Student: What surface does this minibinder cover on its target, the flagellar protein FliS from Chloroflexota?

Target: MSNLLATQTYRANQVNGASPLDLLLMTYDAALIGCGQNNLSRTINALNLLRDSLDFSYDQEIALGFFRLYQYCADLARKGEFDEVATILRELRDAWAQVKEQYNPAQSLNNIAPSASPQQTPILAQLITAV

Starting binder: MKKKKKVLKKQKKALVKLVKKFGGDSPLYKKAKKLLKELEEAEESGDSGIEEYLKKLFKFLYEFANKLFGKNFGYFKEKLKKFFEEEEEEEEEE

Predicted starting complex, target first:
């Protein structure tokens, strides 16, 4: 057994500790890298992951909107329109990145030490009740 | 400062585009529109608390992102881990 498995878990370990928004951004970035490489398989796999992970039980109209958006991007990628996919995804990715940057309830250093705000878990229930 | 105000305006524009992708009669969409209207009113009245309205909108969208994947969060994590593990195997070739 080589040590390749240990080095290959670096990004997997980032996923283990990631919030839903972190996963979203990581997956958008994976799709964008695929678009820049004209790599259909990578682009489609990332888009399908976003689409297949949607939960329709809370707000089905918004989930359906994102479902259709990811499907549309996948259709564009299949036509070779990677630049258009990248334009759409980058705009959304940047918006979500702004959300993460401005609201981070569980950052290890800055949100605990300089703020009087209580520590928040990365998951919905504590965010809703603690904040 | 001028740089901070320019960043906030850019952030607002990006968030408006995200909210507009939802459309329809969604209660979350209606809440997002209300927050945007409050932000616009604060901007016109001399920007008292503009950052607080932006923080409310960011919090709303953060909570929304969590609910967007809801019960499927575990599935999402496992599939993304596999995605990266397969990617790293492919990158070994030289």
């Amino acid at each position: 057994m080589s040590n390749l498995l240990a080095t290959q878990t670096y990004r997997a370990n980032q996923v283990n500790g990631a919030s839903p928004l972190d996963l979203l951004l990581m997956t958008y970035d994976a799709a964008l890298i695929g678009c820049g490489q004209n790599n259909l398989s990578r682009t489609i796999n990332a888009l399908n992951l976003l689409r297949d992970s949607l939960d329709f039980s809370y707000d089905q109209e918004i989930a359906l909107g994102f479902f259709r958006l990811y499907q549309y991007c996948a259709d564009l990628a299949r036509k070779g329109e990677f630049d258009e996919v990248a334009t759409i995804l980058r705009e959304l990715r940047d918006a979500w990145a702004q959300v993460k940057e401005q609201y981070n309830p569980a950052q290890s250093l800055n949100n605990i030490a300089p703020s009087a705000s209580p520590q928040q878990t990365p998951i919905l229930a504590q965010l809703i009740t603690a904040v | 400062m001028k740089k901070k105000k320019k960043v906030l305006k850019k952030q607002k524009k990006a968030l408006v585009k995200l909210v507009k992708k939802f459309g329809g009669d969604s209660p979350l969409y209606k809440k997002a529109k209300k927050l945007l209207k409050e932000l616009e009113e604060a901007e016109e009245s001399g920007d008292s608390g503009i950052e607080e309205y932006l923080k409310k909108l960011f919090k709303f969208l953060y909570e929304f992102a969590n609910k967007l994947f809801g019960k499927n969060f575990g599935y999402f994590k496992e599939k993304l881990k596999k995605f990266f593990e397969e990617e790293e195997e492919e990158e070994e070739e030289e």

Tutor: A mostly helical one, with nonpolar side chains such as the target's Leu23, Phe66, Trp96 and Val99, and a loop carrying Asp55, Tyr58 and Asp59. The binder's third and fourth helices cover much of it. All the structures and effects on binding we discuss are computed, with no experiment behind them. Each step alters the parent sequence, meaning the best design so far.

Student: What happens with F73Y and F76L, in the fourth helix?

Tutor: The design ranks worse. Tyr73 adds a hydrogen bond to the target's Ala18 backbone, but the smaller Leu76 no longer reaches target Leu24 and Thr27, and the binder shifts. The lost packing may outweigh the new bond.

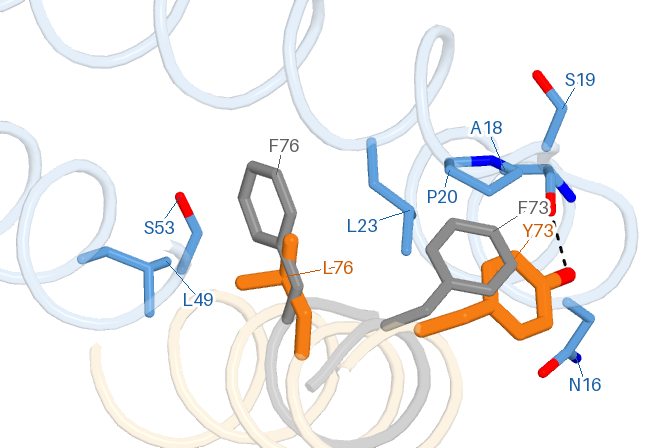
F73Y and F76L near target Ala18, Leu23 and Leu49, with old side chains gray, new ones orange and target residues blue. The close-ups each come from a single predicted structure, whose polar contacts are dashed; some don't hold up in repeat predictions, and the text doesn't count them.

Student: How about S26E in a loop and L28F in the second helix?

Tutor: That pair is predicted to bind more weakly. Ser26 hydrogen-bonds to target Asp59 and Glu61, whereas Glu26 only grazes Glu61. Phe28 keeps target Ile62 but loses Tyr58 and Asp59. Another carboxylate probably suits this acidic patch poorly.

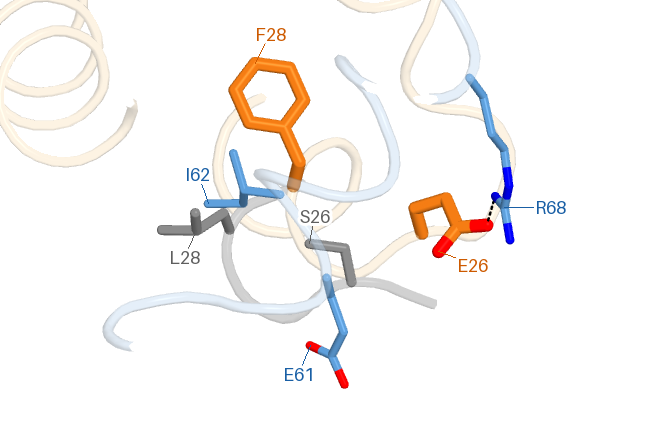
S26E and L28F near target Glu61 and Ile62, with the old binder overlaid on the new pose.

Student: And F69W in the third helix, with F83V in the fourth?

Tutor: The modelled interaction gets stronger, and both replacements enter the parent sequence. Trp69 keeps the contacts with target Leu24, Ser53 and Leu54, adds Phe66, Tyr70 and Trp96, and hydrogen-bonds to the Leu50 backbone. Val83 gives up most of the old ring's packing. The larger indole, with its NH donor, plausibly fills the pocket better, though the binder also moves and neither replacement is tested alone.

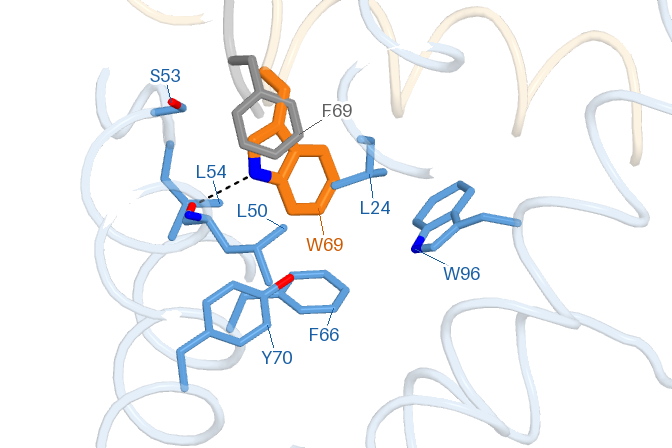
F69W among target Leu50, Phe66, Tyr70 and Trp96.

Student: What do E85A and E88Y do, near the binder's tail?

Tutor: They come out far behind in the prediction. Ala85 merely brushes target Gln8, while position 88 trades Gln8 for Arg11. Removing two acids near that arginine may weaken electrostatic attraction, but the local contacts hardly explain so large a drop.

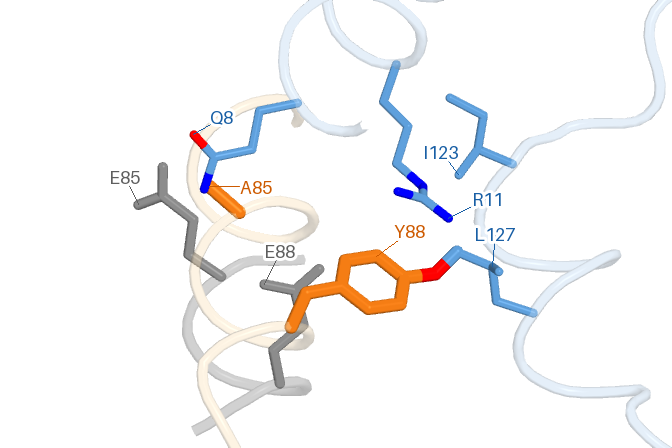
E85A and E88Y near target Gln8 and Arg11.

Student: Suppose the step is L28N with E86G.

Tutor: It is favored by the calculation, so both are kept. Leu28 lies against target Ile62 and bonds to Asp59 through its backbone; Asn28 hydrogen-bonds to both Tyr58 and Asp59. A small amide seems suited to this polar loop. However, Gly86 also drops a faint contact with target Asn45 and the pose changes, so the credit is uncertain.

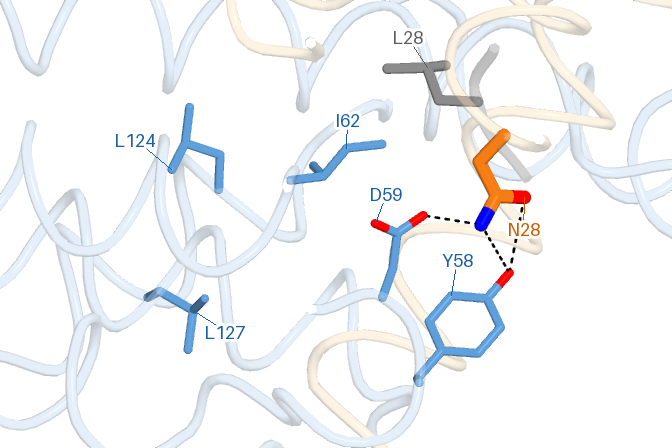
L28N beside target Tyr58, Asp59 and Ile62.

Student: What about K67R and K77R?

Tutor: The ranking is essentially unchanged, and the parent sequence stays. Arg67 rests against target Tyr58 as lysine does. Arg77 exchanges a hydrogen bond to the target's Asn16 backbone for bonds at Val15 and Ala18, and loses Leu23. With both charges preserved, this looks like an even trade.

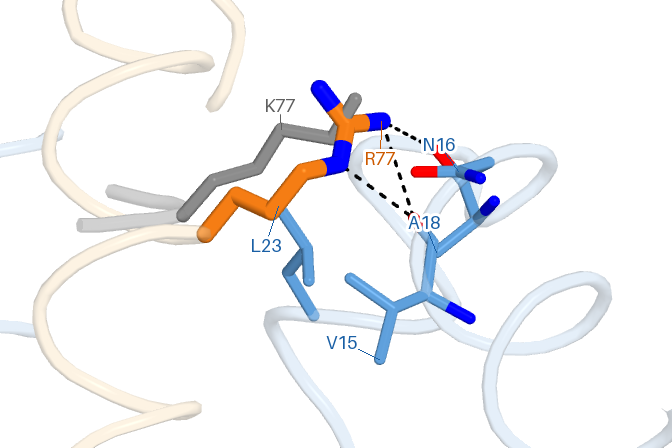
K77R near target Val15, Asn16 and Ala18.

Student: And Q11N in the first helix, together with K77F?

Tutor: This design ranks better and becomes the parent sequence. Asn11 still touches target Gln102 but loses its hydrogen bond. As the binder shifts, Phe77 leaves target Val15 and Asn16 to lie against Leu23 and Met26. An aromatic ring on those greasy side chains is a likely, though unisolated, source of the gain.

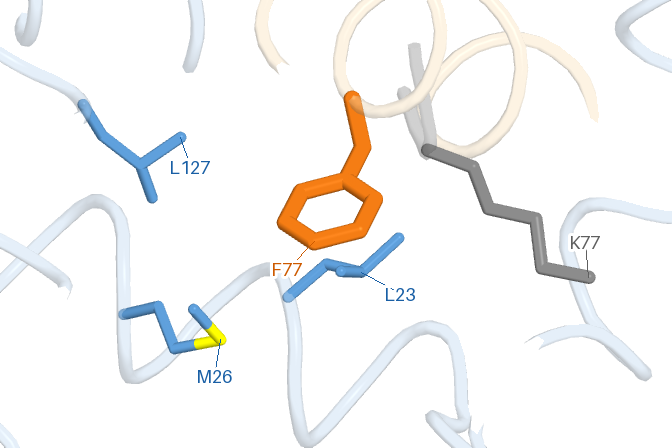
K77F beside target Leu23 and Met26, with the old binder overlaid on the new pose.

Student: How do G23E, in a loop, and F84Y, in the fourth helix, fare?

Tutor: They are disfavored by the calculation. Phe84 has no stable partner in the parent sequence, while Tyr84 bonds to the target's Met26 backbone and touches Ala30, Leu127 and Ile128. Glu23, like glycine, makes only glancing contacts. These gains don't explain the result; perhaps the loop needs glycine's flexibility.

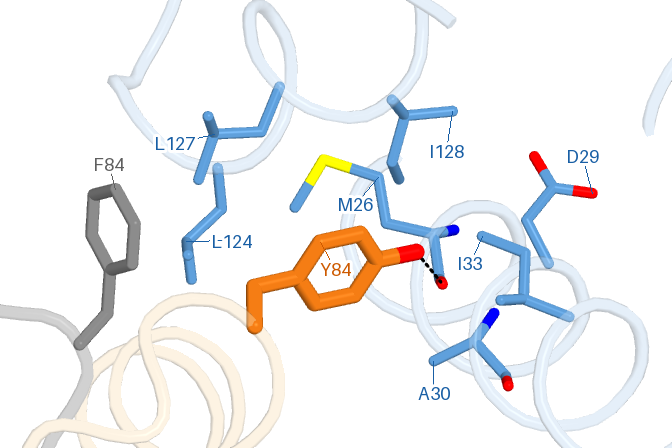
F84Y near target Met26, Ala30 and Leu127, with the old binder overlaid on the new pose.

Student: What if F84Y comes with N72W?

Tutor: Predicted binding is much weaker. Asn72 sits against target Ser53, but Trp72 finds no lasting contact. Tyr84 bonds through its backbone to target Arg42, while the binder's Trp69 loses its links to target Leu50 and Tyr70. Bulk at 72 may disturb that nearby pocket.

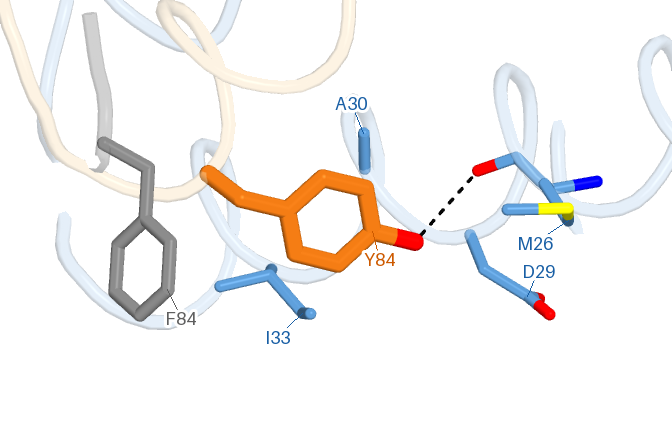
F84Y near target Met26, Asp29 and Ile33, with the old binder overlaid on the new pose.

Student: And F84Y with N66L, in the third helix?

Tutor: That ranks far worse. Leu66 still meets target Pro20 but cannot make asparagine's hydrogen bond to the Leu21 backbone, which may be the cost. Tyr84 bonds to the target's Met26 backbone. Since all three Tyr84 designs fall behind, the tyrosine could share the blame.

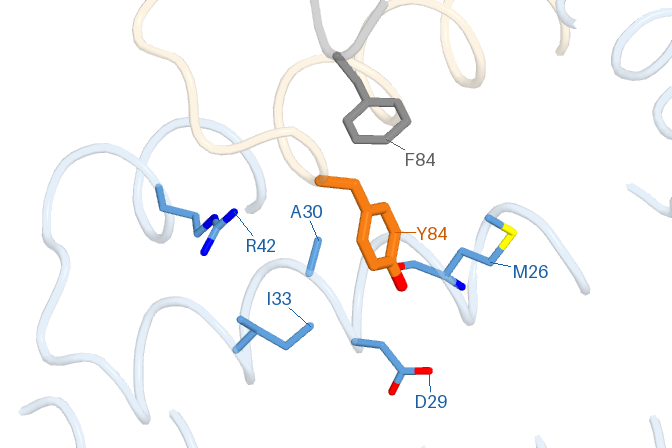
F84Y near target Met26, Ala30 and Arg42, with the old binder overlaid on the new pose.

Student: What comes of K21I and K82E?

Tutor: The modelled interaction gets much weaker. Ile21, in the first helix, touches target Phe66 and Leu92 just as lysine does, and position 82 stays off the target either way. The binder moves and loses two positive charges, but the contacts offer no clear explanation.

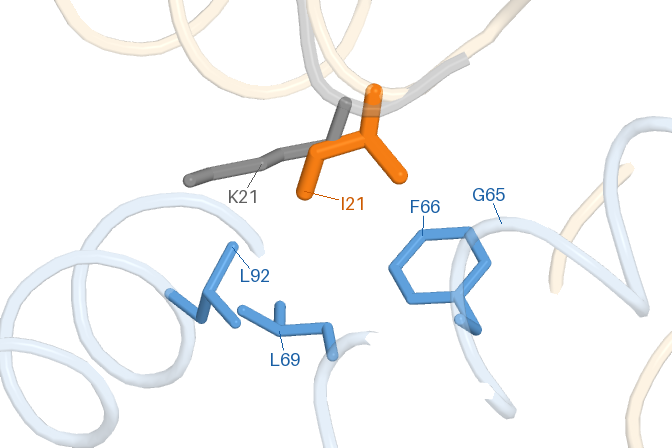
K21I beside target Phe66 and Leu92.

Student: How about F58L and Y75L?

Tutor: They come out behind in the prediction. In the third helix, Leu58 keeps target Val99 and Gln102 but swaps Gln98 for Tyr103. Neither residue at 75 engages the target consistently. The broader phenylalanine may cover this target helix better.

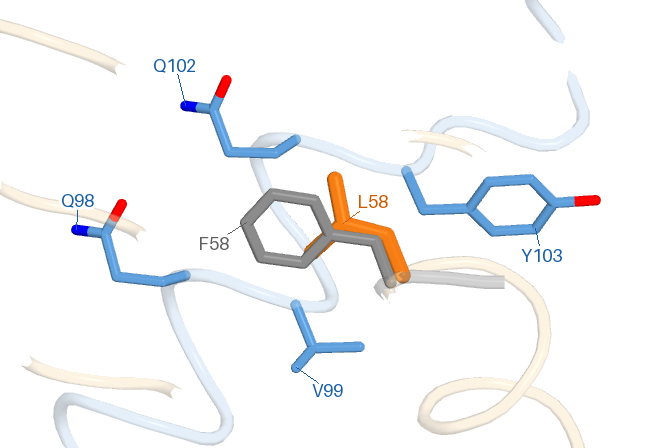
F58L against target Gln98, Val99, Gln102 and Tyr103.

Student: Where do N11H and F77M land?

Tutor: The pair ranks worse. His11 gains a hydrogen bond to target Gln98, while Met77 keeps Leu23 but exchanges Met26 for Val15 and Asn16. Lysine and arginine at 77 also lean toward target Val15, so the ring's reach to Met26 may be what matters.

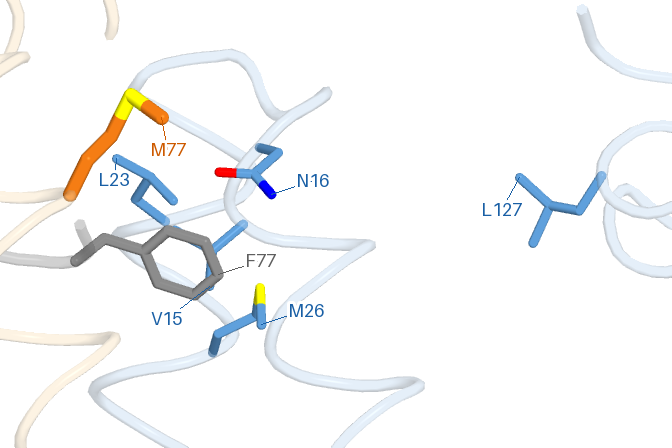
F77M among target Val15, Asn16, Leu23 and Met26.

Student: What about F22M in a loop and F64H in the third helix?

Tutor: The calculation strongly disfavors them. Met22 retains target Ile62 but loses Phe66. His64 hydrogen-bonds to target Tyr58, giving up Asp59 and Ile62. Both replacements thin the cover over one nonpolar patch, which a polar bond probably cannot repay.

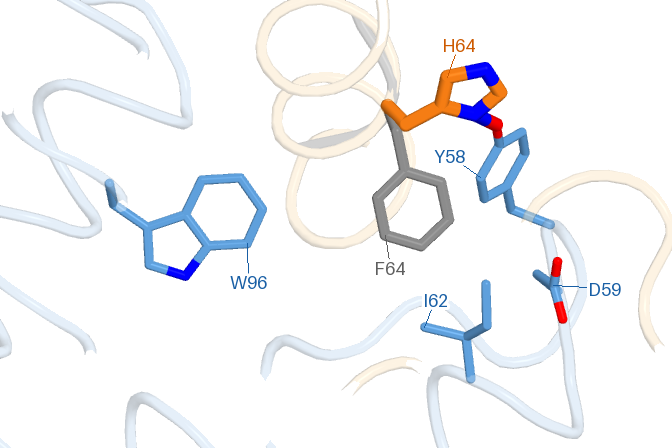
F64H near target Tyr58, Asp59 and Ile62.

Student: And a step with F76H and K81Y?

Tutor: It is predicted to bind far more weakly. His76 keeps target Leu49, Asp52 and Ser53 and adds a bond to the Asp52 backbone; position 81 has no regular partner before or after. The pose shifts, and histidine may be too polar beside target Leu49, though the contacts leave the size of the loss unexplained.

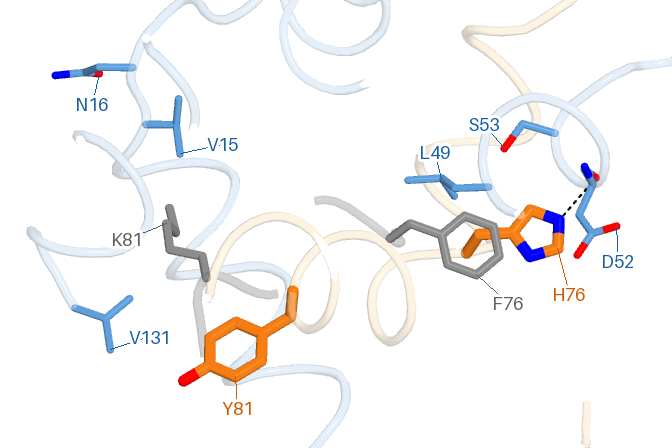
F76H and K81Y with target Val15, Leu49, Asp52 and Ser53.

Student: What happens when K59A accompanies F73Y?

Tutor: The design falls far behind in the prediction. Ala59 still touches target Tyr103. In this parent sequence Phe73 nestles among target Leu23, Leu24, Thr27, Leu49 and Ser53; Tyr73 keeps only Leu23 of those and bonds to the Ala18 backbone, as in the first step. Its hydroxyl may keep the ring out of that pocket.

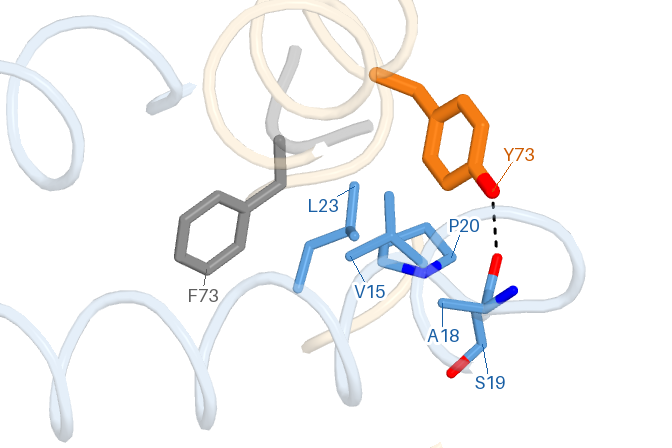
F73Y near target Ala18, Pro20 and Leu23, with the old binder overlaid on the new pose.

Student: How do N28W and K67V do?

Tutor: They rank far worse. In the parent sequence, Asn28 hydrogen-bonds to target Tyr58 and Asp59, and Lys67 lies against Tyr58. The variant cannot be placed reliably, so its contacts are unknown. Disrupting both partners of that loop is a possible cause.

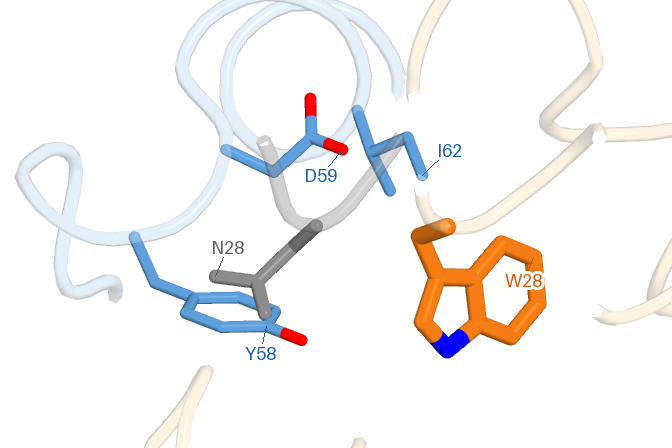
N28W with target Tyr58, Asp59 and Ile62.

Student: And F22M with N66W?

Tutor: The modelled interaction weakens greatly. Met22 again loses target Phe66. Trp66 touches target Ser19 and Pro20 but, like Leu66, lacks the bond to the Leu21 backbone. Binder Asp25 also ends up near target Glu61, a like charge. Any of these could contribute.

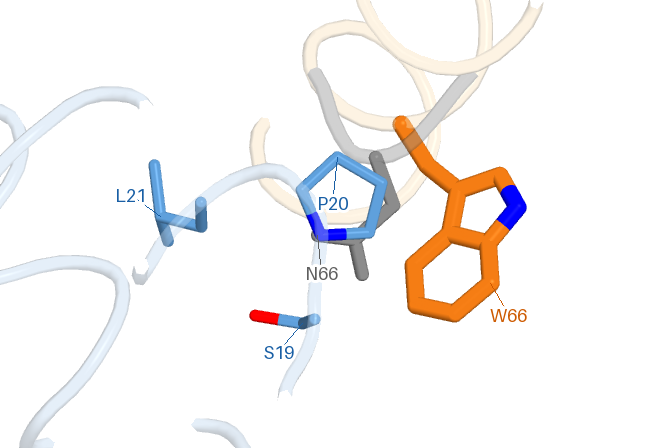
N66W beside target Ser19, Pro20 and Leu21.

Student: Which design is best overall?

Tutor: The one carrying Q11N, L28N, F69W, K77F, F83V and E86G. It ranks far better than the start, and its interface is predicted with confidence.

Final binder: MKKKKKVLKKNKKALVKLVKKFGGDSPNYKKAKKLLKELEEAEESGDSGIEEYLKKLFKFLYEFANKLWGKNFGYFFEKLKKVFEGEEEEEEEE

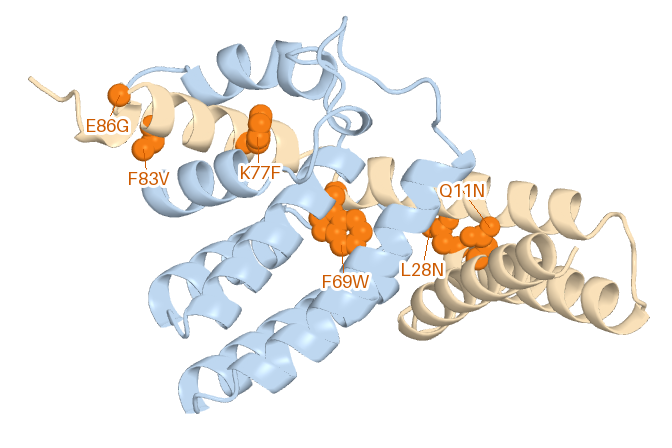
The whole final complex, with the target pale blue, the binder pale orange and side chains that differ from the start as orange spheres.

Student: So what does this target want from a binder?

Tutor: The predictions favor an aromatic core edged with small polar side chains, although paired replacements make each preference an inference. At the center, they favor binder Trp69 reaching target Phe66, Tyr70 and Trp96. They favor phenylalanine at binder positions 73, 76 and 77, over target Leu23, Met26 and Leu49; at 22 and 64, around target Ile62; and at 58, against target Val99. At the edges, they favor binder Ser26 and Asn28 hydrogen-bonding to the target's Asp59 loop, and binder Asn66 bonding to the target's Leu21 backbone.

The calculation argues against shrinking those rings or making them more polar, putting bulky residues at binder positions 28, 66 or 72, and adding acid near target Asp59 and Glu61. An extra hydrogen bond is no guarantee of tighter predicted binding here, especially when it displaces an aromatic ring from nonpolar surface.